The target is a DJ-1/PfpI family protein from Bacteroidota.

Target sequence: MFYLGGQSPLWDLASNEFSGRLILDFITAAKPVGAVCHGPAALIKAAELQPGFLSGKRIAAFTNTEETLTLRADNVPYKLETRPKELGADFHSATLPFTSHVETDGLLVTGQNPLSAGPTARALISLLEEQRVHA

Starting minibinder sequence: QKRNAQFFFPDKGELRRVTLDKNGKVTQSNVSKEFTIEEFVENHDFDFPPFSGEQSKEVVKEVLNLFKKYL

In silico complex, binder last:
């Protein structure tokens, strides 16, 4: 499954129990999960439902620097980079803001920003193709 | 838009789009033959900072076209 970004995930997906359980069910069923920009906020609920879900997982998401540079840092309920780190995630980002960056950790593929959307989708497709070959 | 979450499932020769409301209830579940990418993009708002609404639509088109090509 693939979550598109935008700021809505910070309020809606991060608190959505159905979304959080769906992520856990996909990973348990060995099915890939992808998210880009603010879409990685959906991982917060998954980690709340299953403590340790994000522990040591390599992720990317919209950074604190990018929130500040878009003048949106004061308009969000929490910082998307900071919250997953508190849950134990291994957060990685590009050196320069608004450059493409994707992290893959097993079945989890995350992209930093909207420029990462295509590359994140390609990475998810690669995982799906690997499953077809080995299935 | 940002109050309704959109999920995409590119699997088994089709692209499924699922929309949830704020309570997690499925409000739409459509397969690729039931909608066009252009029609979907034109009927929804996207906000992917730092992009404008039109640039955000191009991001969505890019992703969905990649999934359709995979199918």
């Amino acid at each position: 499954m693939f979550y598109l970004g935008g700021q809505s995930p910070l309020w809606d997906l991060a608190s959505n129990e159905f979304s959080g359980r769906l992520i856990l069910d996909f990973i348990t069923a060995a099915k890939p999960v992808g998210a880009v920009c603010h879409g990685p906020a959906a991982l917060i609920k998954a980690a709340e439902l299953q403590p340790g879900f994000l522990s040591g997982k390599r992720i990317a998401a919209f950074t604190n620097t990018e929130e500040t540079l878009t003048l949106r840092a004061d308009n969000v309920p929490y910082k998307l980079e900071t919250r997953p780190k508190e849950l134990g995630a291994d957060f990685h980002s590009a050196t320069l803001p608004f450059t493409s960056h994707v992290e893959t950790d097993g079945l989890l593929v995350t992209g930093q920003n909207p420029l990462s959307a295509g590359p994140t989708a390609r990475a998810l497709i690669s995982l799906l193709e690997e499953q077809r070959v080995h299935a | 838009q940002k109050r309704n979450a959109q999920f995409f499932f590119p699997d088994k020769g089709e692209l499924r789009r699922v929309t949830l409301d704020k309570n997690g209830k499925v409000t739409q579940s459509n397969v690729s033959k039931e909608f066009t990418i252009e029609e979907f993009v034109e009927n929804h708002d996207f906000d992917f900072p730092p992009f404008s609404g039109e640039q955000s639509k191009e991001v969505v088109k890019e992703v969905l076209n990649l999934f359709k090509k995979y199918l």

Every structure and every effect on binding here is a computed prediction, not a measurement.

The first variant carries R3Y, L20I and V31L. In the binder, loop residue R3 grazes the target's S8 and D12, strand residue L20 rests on target F18, and V31 makes no lasting contact. Before this goes on an order sheet, does it hurt predicted binding?

Prediction: No, it actually helps, and the variant becomes the parent for what follows. Binder Y3 packs against target D12 and hydrogen-bonds to N16, I20 touches target N16 and F18, and L31 stays unengaged. The added contacts around N16 may explain the gain, though no substitution is tested alone.

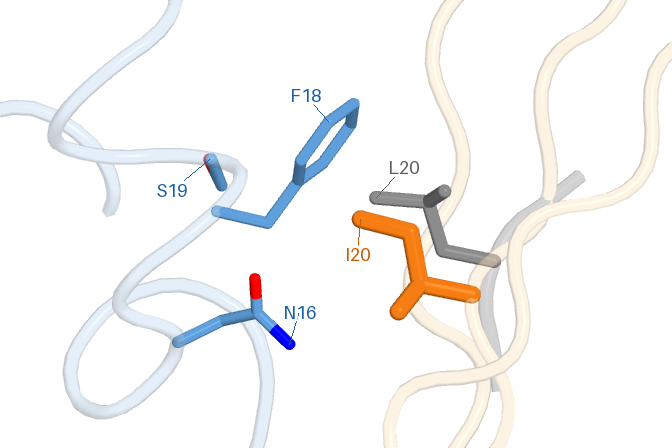
L20I, with the old side chain in gray, the new one in orange, and target N16, F18 and S19 in blue. Here and below, any dashes link polar atoms that lie close in one sampled model; the description keeps to bonds found in a majority of the models.

Do F7W, P10I and D11E, all in the binder's first strand, strengthen its modelled hold? F7 lies against target M1, Y3 and L22, P10 only brushes target L128, and D11 has no regular partner.

Prediction: Yes, binding strengthens, and all three carry forward. W7 additionally covers target L13, F18 and S19, and I10 settles onto L128. E11 reaches target F26 and forms a salt bridge with K31. Burying more hydrophobic surface plausibly helps, but the credit belongs to the group.

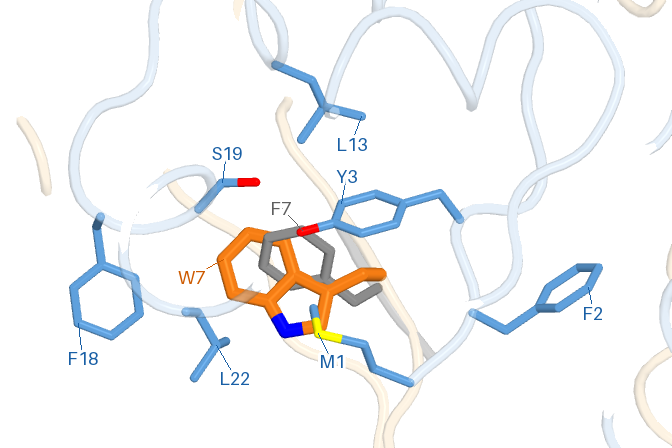
F7W among target M1, Y3, L13, F18, S19 and L22.

Binder F8 pairs its backbone with target F2 and leans on L4. In a binder loop, D47 forms a salt bridge with target R72, while F48 covers target L4, G5, G6 and P114. Would F8Y, D47N and F48E tend to improve or spoil predicted binding?

Prediction: They tend to spoil it, so the parent stays. Y8 keeps the old contacts, but N47 loses the salt bridge, and E48 trades the ring's packing for a hydrogen bond to the target's G6 backbone. Either loss in the loop could be responsible.

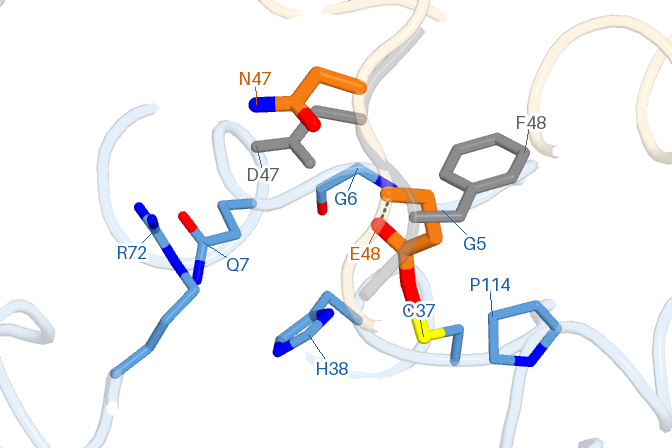
F48E and D47N beside target G5, G6, Q7, R72 and P114.

F8Y returns at the strand position facing target F2 and L4, now with L66M in the binder's second helix, where leucine touches target G118 and R122. Is the pair expected to hurt binding?

Prediction: No, it's essentially neutral, and the parent is kept. Y8 behaves like the phenylalanine, and M66 adds contacts with target A121 and I125. Both substitutions seem tolerated, but touching more of the target brings no evident benefit.

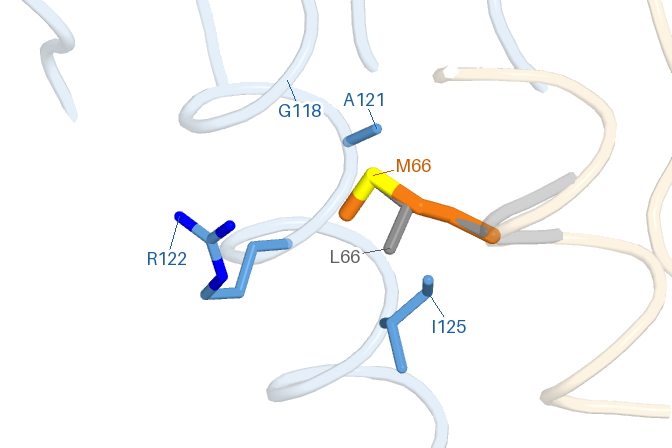
L66M with target G118, A121, R122 and I125.

Do I10F, F48Y and Y70V tighten the predicted grip? Binder I10 sits on target L128, and F48 on target L4, G5, G6 and P114. Y70, in the second helix, lies along target I125, L128, E129 and R132, hydrogen-bonding to the arginine.

Prediction: No, binding gets much weaker, and the variant is dropped. F10 adds target L124 and Y48 keeps its neighbors, but V70 retains only packing with I125 and a backbone hydrogen bond to R132. Valine is probably too short to cover this target helix, although the other substitutions may also cost something.

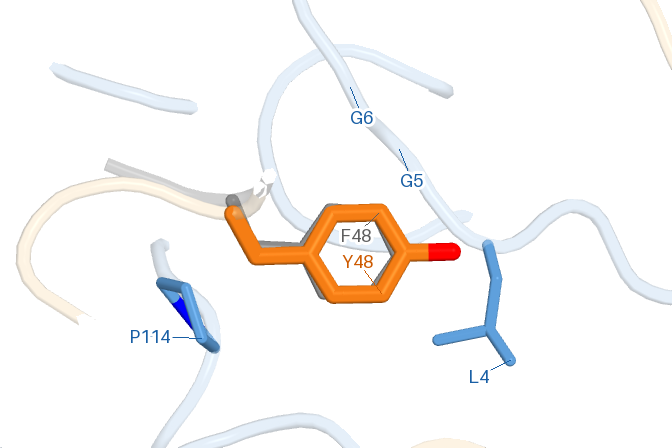
F48Y against target L4, G5, G6 and P114.

On the binder's first strand, F9 contacts target M1 and F26, while N65 in the second helix has no stable partner on the target. Do F9L and N65R improve or spoil computed binding?

Prediction: They improve it, and this variant is the new parent. L9 meets the same target residues, and R65 makes no lasting contact either. The contacts don't explain the gain.

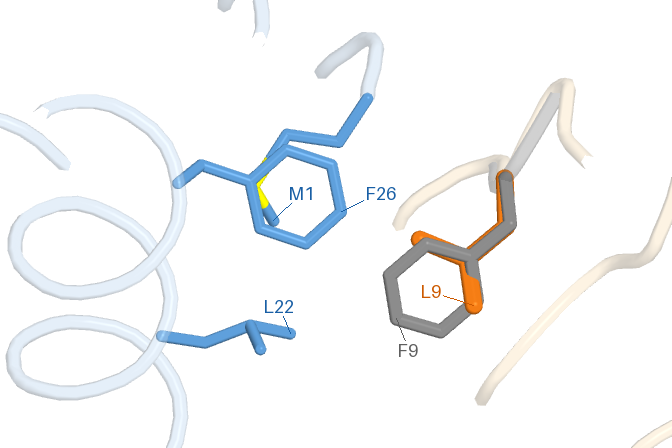
F9L near target M1, L22 and F26.

Binder loop residue P49 nestles against target F62, T70 and R72, and helix residue E62 just skims target G118. Before ordering P49L with E62Q, should we expect binding to suffer?

Prediction: Yes, it suffers, and neither is kept. L49 holds on to target T70 and R72 but loses F62, while Q62 remains at the margin. Proline's compact ring and restricted backbone may suit this spot better than a flexible leucine.

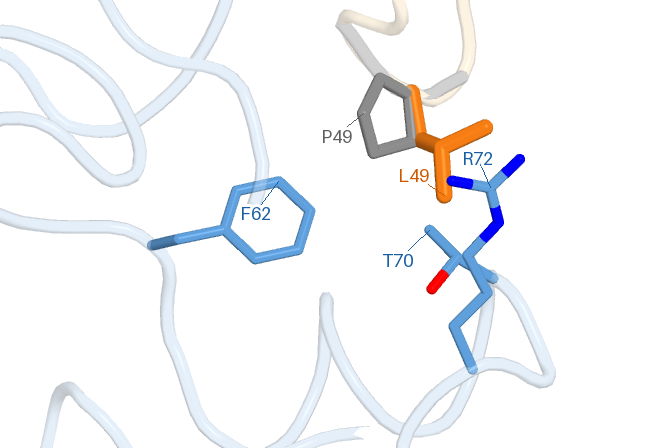
P49L beside target F62, T70 and R72.

Do F8L, V60I and F67V strengthen modelled binding? Binder F8 pairs with the target's F2 backbone and, like helix residue V60, touches target L4. Farther along that helix, F67 fits among target F2, A121, L124 and I125.

Prediction: No, binding weakens sharply, and the parent stands. L8 preserves the backbone pairing and I60 still meets target L4, but V67 hardly reaches even I125. Leaving that hydrophobic patch uncovered is the likeliest cause.

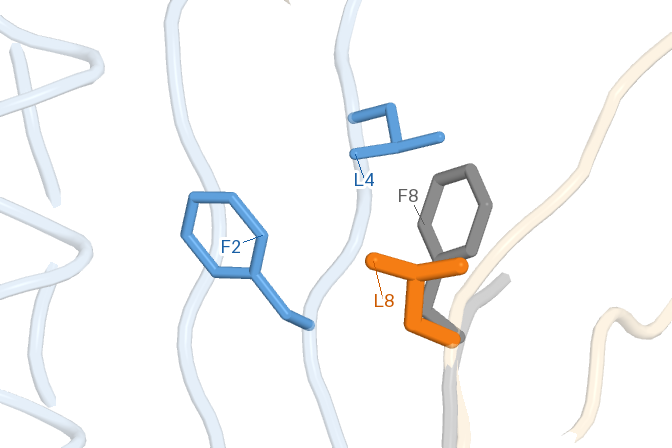
F8L with target F2 and L4.

The binder's Y3 contacts target D12 and hydrogen-bonds to N16, and its P49 meets target F62, T70 and R72. Would Y3S and P49N tend to improve or spoil predicted binding?

Prediction: They tend to spoil it and are set aside. S3 only grazes the target. N49 gains a hydrogen bond to target T70 but gives up F62. The new polar contact apparently cannot repay what the two rings provided.

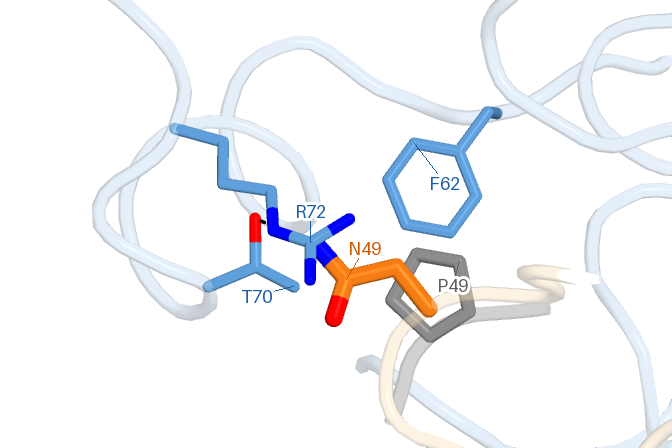
P49N facing target F62, T70 and R72.

Next come N4R, W7E and P49E. Binder N4 has a backbone hydrogen bond with target D12, W7 spans target M1, Y3, L13, F18, S19 and L22, and P49 sits by target F62, T70 and R72. Does this set hurt computed binding?

Prediction: Yes, badly, so the parent remains. R4 loses the hydrogen bond, and E7 keeps only target Y3. E49 bonds with target T70 and R72 but also approaches the like charge of target E67. Putting a charge on the largely hydrophobic surface under position 7 probably accounts for part of the damage.

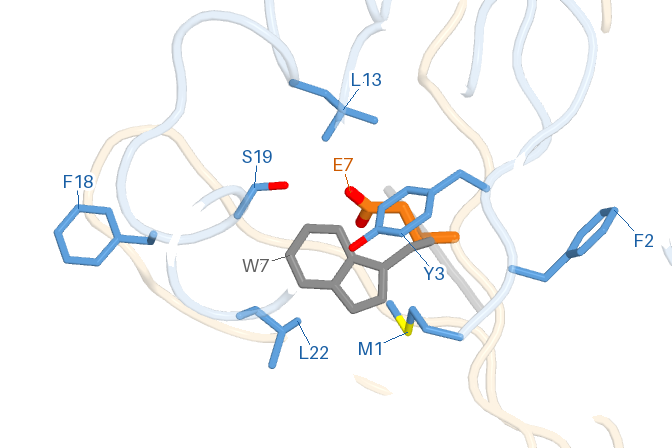
W7E among target M1, Y3, L13, F18, S19 and L22.

Do F48V, L66W and F67M give a firmer predicted hold? In the parent, F48 covers target L4, G5 and P114, L66 touches target G118 and R122, and F67 contacts target F2, A121, L124 and I125.

Prediction: No, binding is far weaker, and none carries forward. On the target, V48 now meets C37 and P114, W66 meets A121 and R122, and M67 keeps only F2. The bulk added at position 66 seems unable to replace the two phenylalanines.

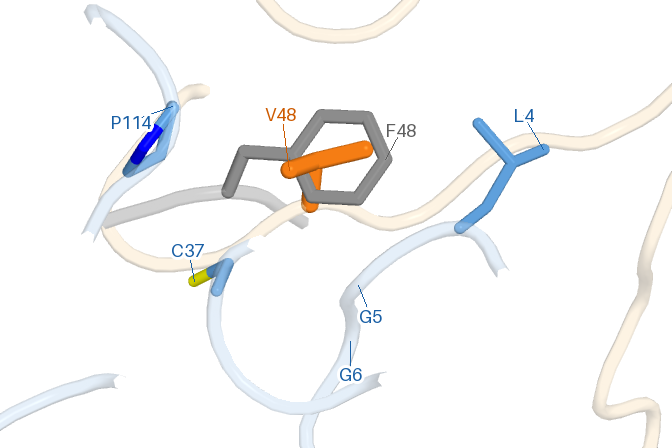
F48V near target L4, G5, G6, C37 and P114.

Binder A5, on the first strand, rests against target D12, while F67 bridges target F2 and the helix bearing A121, L124 and I125. Are A5N and F67W expected to improve binding or spoil it?

Prediction: They spoil it severely and are discarded. N5 hydrogen-bonds to target D12, but binder Y3 and N4 lose their bonds to N16 and D12. W67, though larger, loses target L124 and I125. That patch may need phenylalanine's particular shape, although the disturbance near position 5 could matter too.

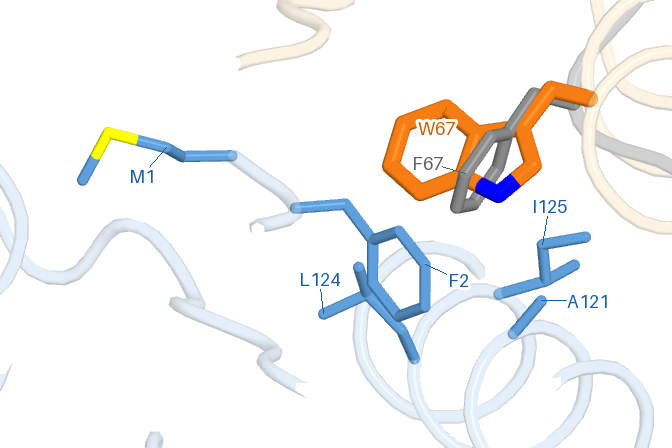
F67W with target F2, A121, L124 and I125.

Binder Y3 engages target D12 and N16, A5 also touches D12, and helix residue V59 skims target P114 and A117. Before Y3F, A5S and V59I go on order, do they hurt modelled binding?

Prediction: Yes, binding suffers, and the parent is unchanged. S5 hydrogen-bonds to target S8 and D12, and I59 reaches P114. However, F3 loses the bond to target N16, and packing against target F18, F26 and F62 is disturbed elsewhere. The missing tyrosine hydroxyl may contribute.

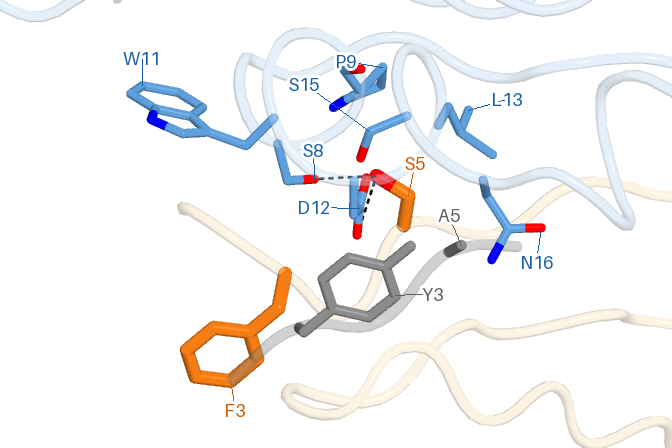
A5S and Y3F beside target S8, P9, D12, L13 and N16.

Do Q1S, N4P and A5K strengthen predicted binding? At the binder's N-terminus, Q1 brushes target Q7, N4 makes a backbone hydrogen bond with target D12, and A5 leans on the same aspartate.

Prediction: No, binding gets weaker, and the variant is left behind. S1 is unengaged, P4 loses the hydrogen bond, and K5 touches target D12 without forming a salt bridge. Binder Y3 also loses its contacts, suggesting that the loop is reshaped, perhaps by the proline.

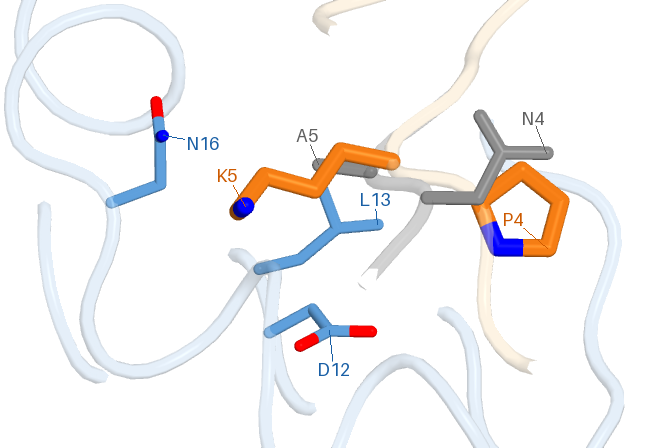
A5K and N4P near target D12, L13 and N16.

Binder N4 shares a backbone hydrogen bond with target D12, V60 rests on target L4, and F67 sits among target F2, A121, L124 and I125. Would N4D, V60I and F67Q tend to improve or spoil computed binding?

Prediction: They spoil it badly, and the parent is retained. The variant cannot be placed reliably on the target, so its contacts are unknown. A polar glutamine on the hydrophobic patch is a likely liability, and binder D4 might also repel target D12.

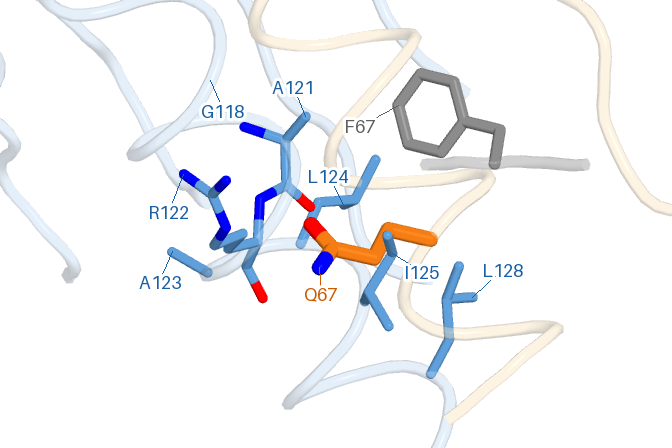
F67Q, laid onto the parent's pose, with target A121, L124, I125 and L128.

Binder F48 lies over target L4, G5 and P114, and E62 makes only glancing contact with target G118. Before F48Y and E62D join the order sheet, do they hurt predicted binding?

Prediction: Yes, binding suffers, and the pair is not kept. Y48 retains its contacts and adds target G6, D62 loses touch with the target, and binder P49 slips off target F62. These small shifts offer no clear explanation.

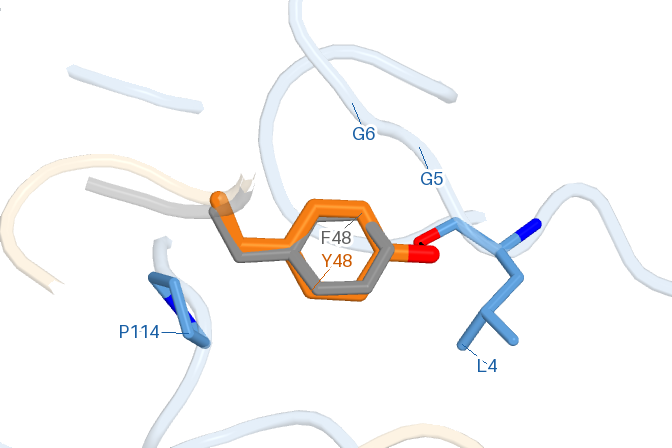
F48Y over target L4, G5, G6 and P114.

The binder's W7 covers target M1, Y3, L13, F18, S19 and L22. Its E11 touches target F26 and forms a salt bridge with K31, and its I20 meets target F18. Do W7F, E11D and I20L, each restoring a starting residue, strengthen the modelled hold?

Prediction: No, binding stays roughly where it was, and so the parent stands. F7 keeps target M1, Y3 and L22, D11 disengages, and L20 touches target N16, F18 and S19. The tryptophan and the salt bridge appear dispensable here, perhaps because L20 and binder V26, now against target F18, compensate. This hints that R3Y and P10I matter more in the earlier gains, though neither is isolated.

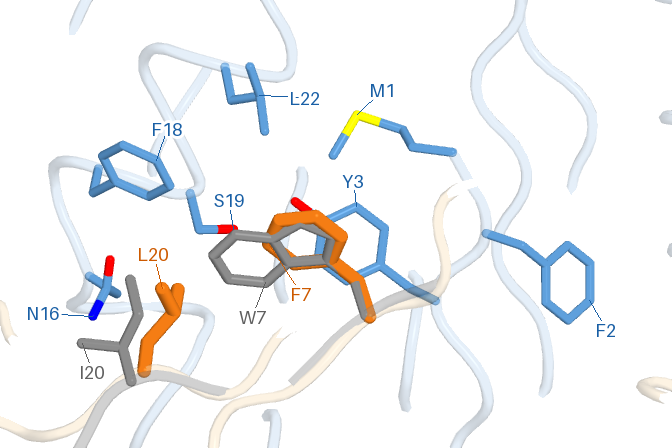
W7F and I20L among target M1, Y3, N16, F18, S19 and L22.

Binder F8 pairs with the backbone of target F2 and touches L4, while binder E62 brushes target G118. Is F8Y with E62D expected to improve or spoil binding?

Prediction: It tends to spoil it, and neither carries forward. Y8 preserves both contacts, D62 has no regular partner, and binder Y3 loses its hydrogen bond to target N16. Since F8Y seems tolerated alongside L66M and both variants with E62D lose ground, suspicion falls on the aspartate, although its own contacts don't show why.

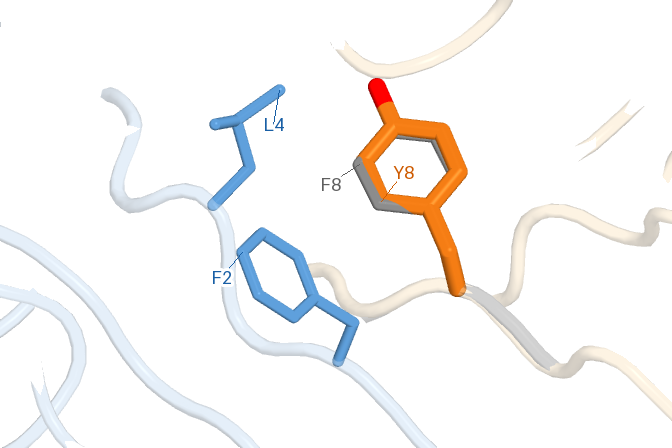
F8Y beside target F2 and L4.

On the binder's first strand, I10 leans on target L128, and on its second helix, F67 contacts target F2, A121, L124 and I125. Before ordering I10L and F67L, should we expect them to hurt binding?

Prediction: Yes, binding suffers, and the parent stays. L10 scarcely reaches target L128, and L67 keeps target F2 and I125 but loses A121 and L124. Both side chains remain hydrophobic, so a poorer fit is the probable cause.

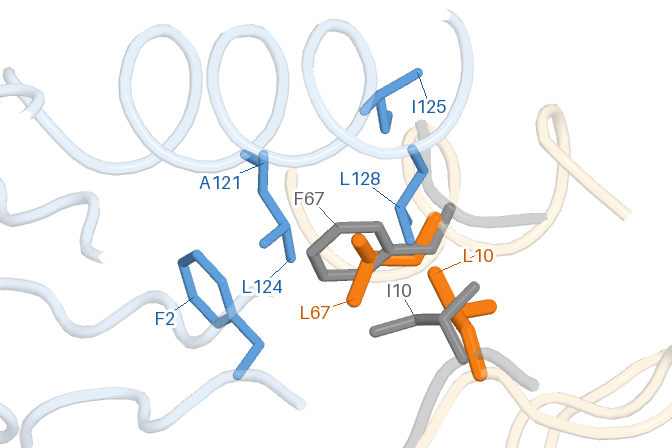
F67L and I10L with target F2, A121, L124, I125 and L128.

The best design overall is the sixth variant, which carries R3Y, F7W, F9L, P10I, D11E, L20I, V31L and N65R. It is predicted to bind far better than the starting design, with a confidently modelled interface.

Final sequence: QKYNAQWFLIEKGELRRVTIDKNGKVTQSNLSKEFTIEEFVENHDFDFPPFSGEQSKEVVKEVLRLFKKYL

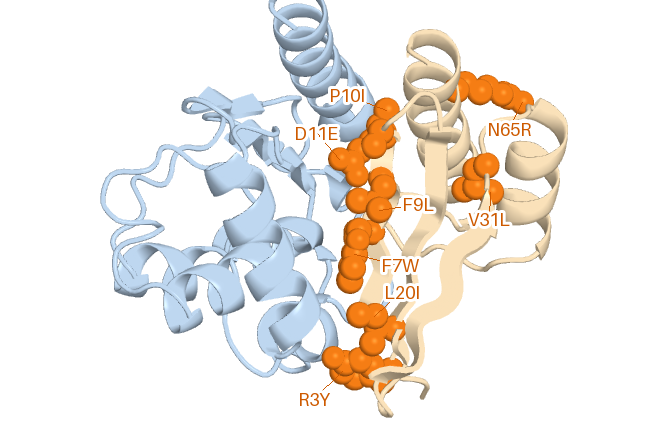
The final complex, with the target in pale blue, the binder in pale orange, and side chains that differ from the start as orange spheres.

The predictions favor a binder whose first strand pairs with the target's F2 backbone at position 8. Around that pairing they favor an aromatic ring at 7, either tryptophan or phenylalanine, leucine at 9, and isoleucine at 10 against target L128. Just before the strand, tyrosine at 3 reaches target D12 and N16, with asparagine at 4 and a small alanine at 5 alongside.

On the binder's second helix, the clearest preference is phenylalanine at 67, covering target F2, A121, L124 and I125. Every variant replacing it is predicted to bind worse, usually far worse, though always with other substitutions present. Tyrosine at 70 extends that coverage along the target helix. In the binder loop, the favored arrangement is an acid at 47 facing target R72, phenylalanine at 48 over target L4 and P114, and proline at 49 against target F62.

The predictions argue against charges at binder positions 7 and 48, a short side chain at 70, aspartate at 62, and any of the replacements tried at 49 or 67. Across these variants, they favor keeping a well-fitted ring over trading it for extra bulk or a new hydrogen bond.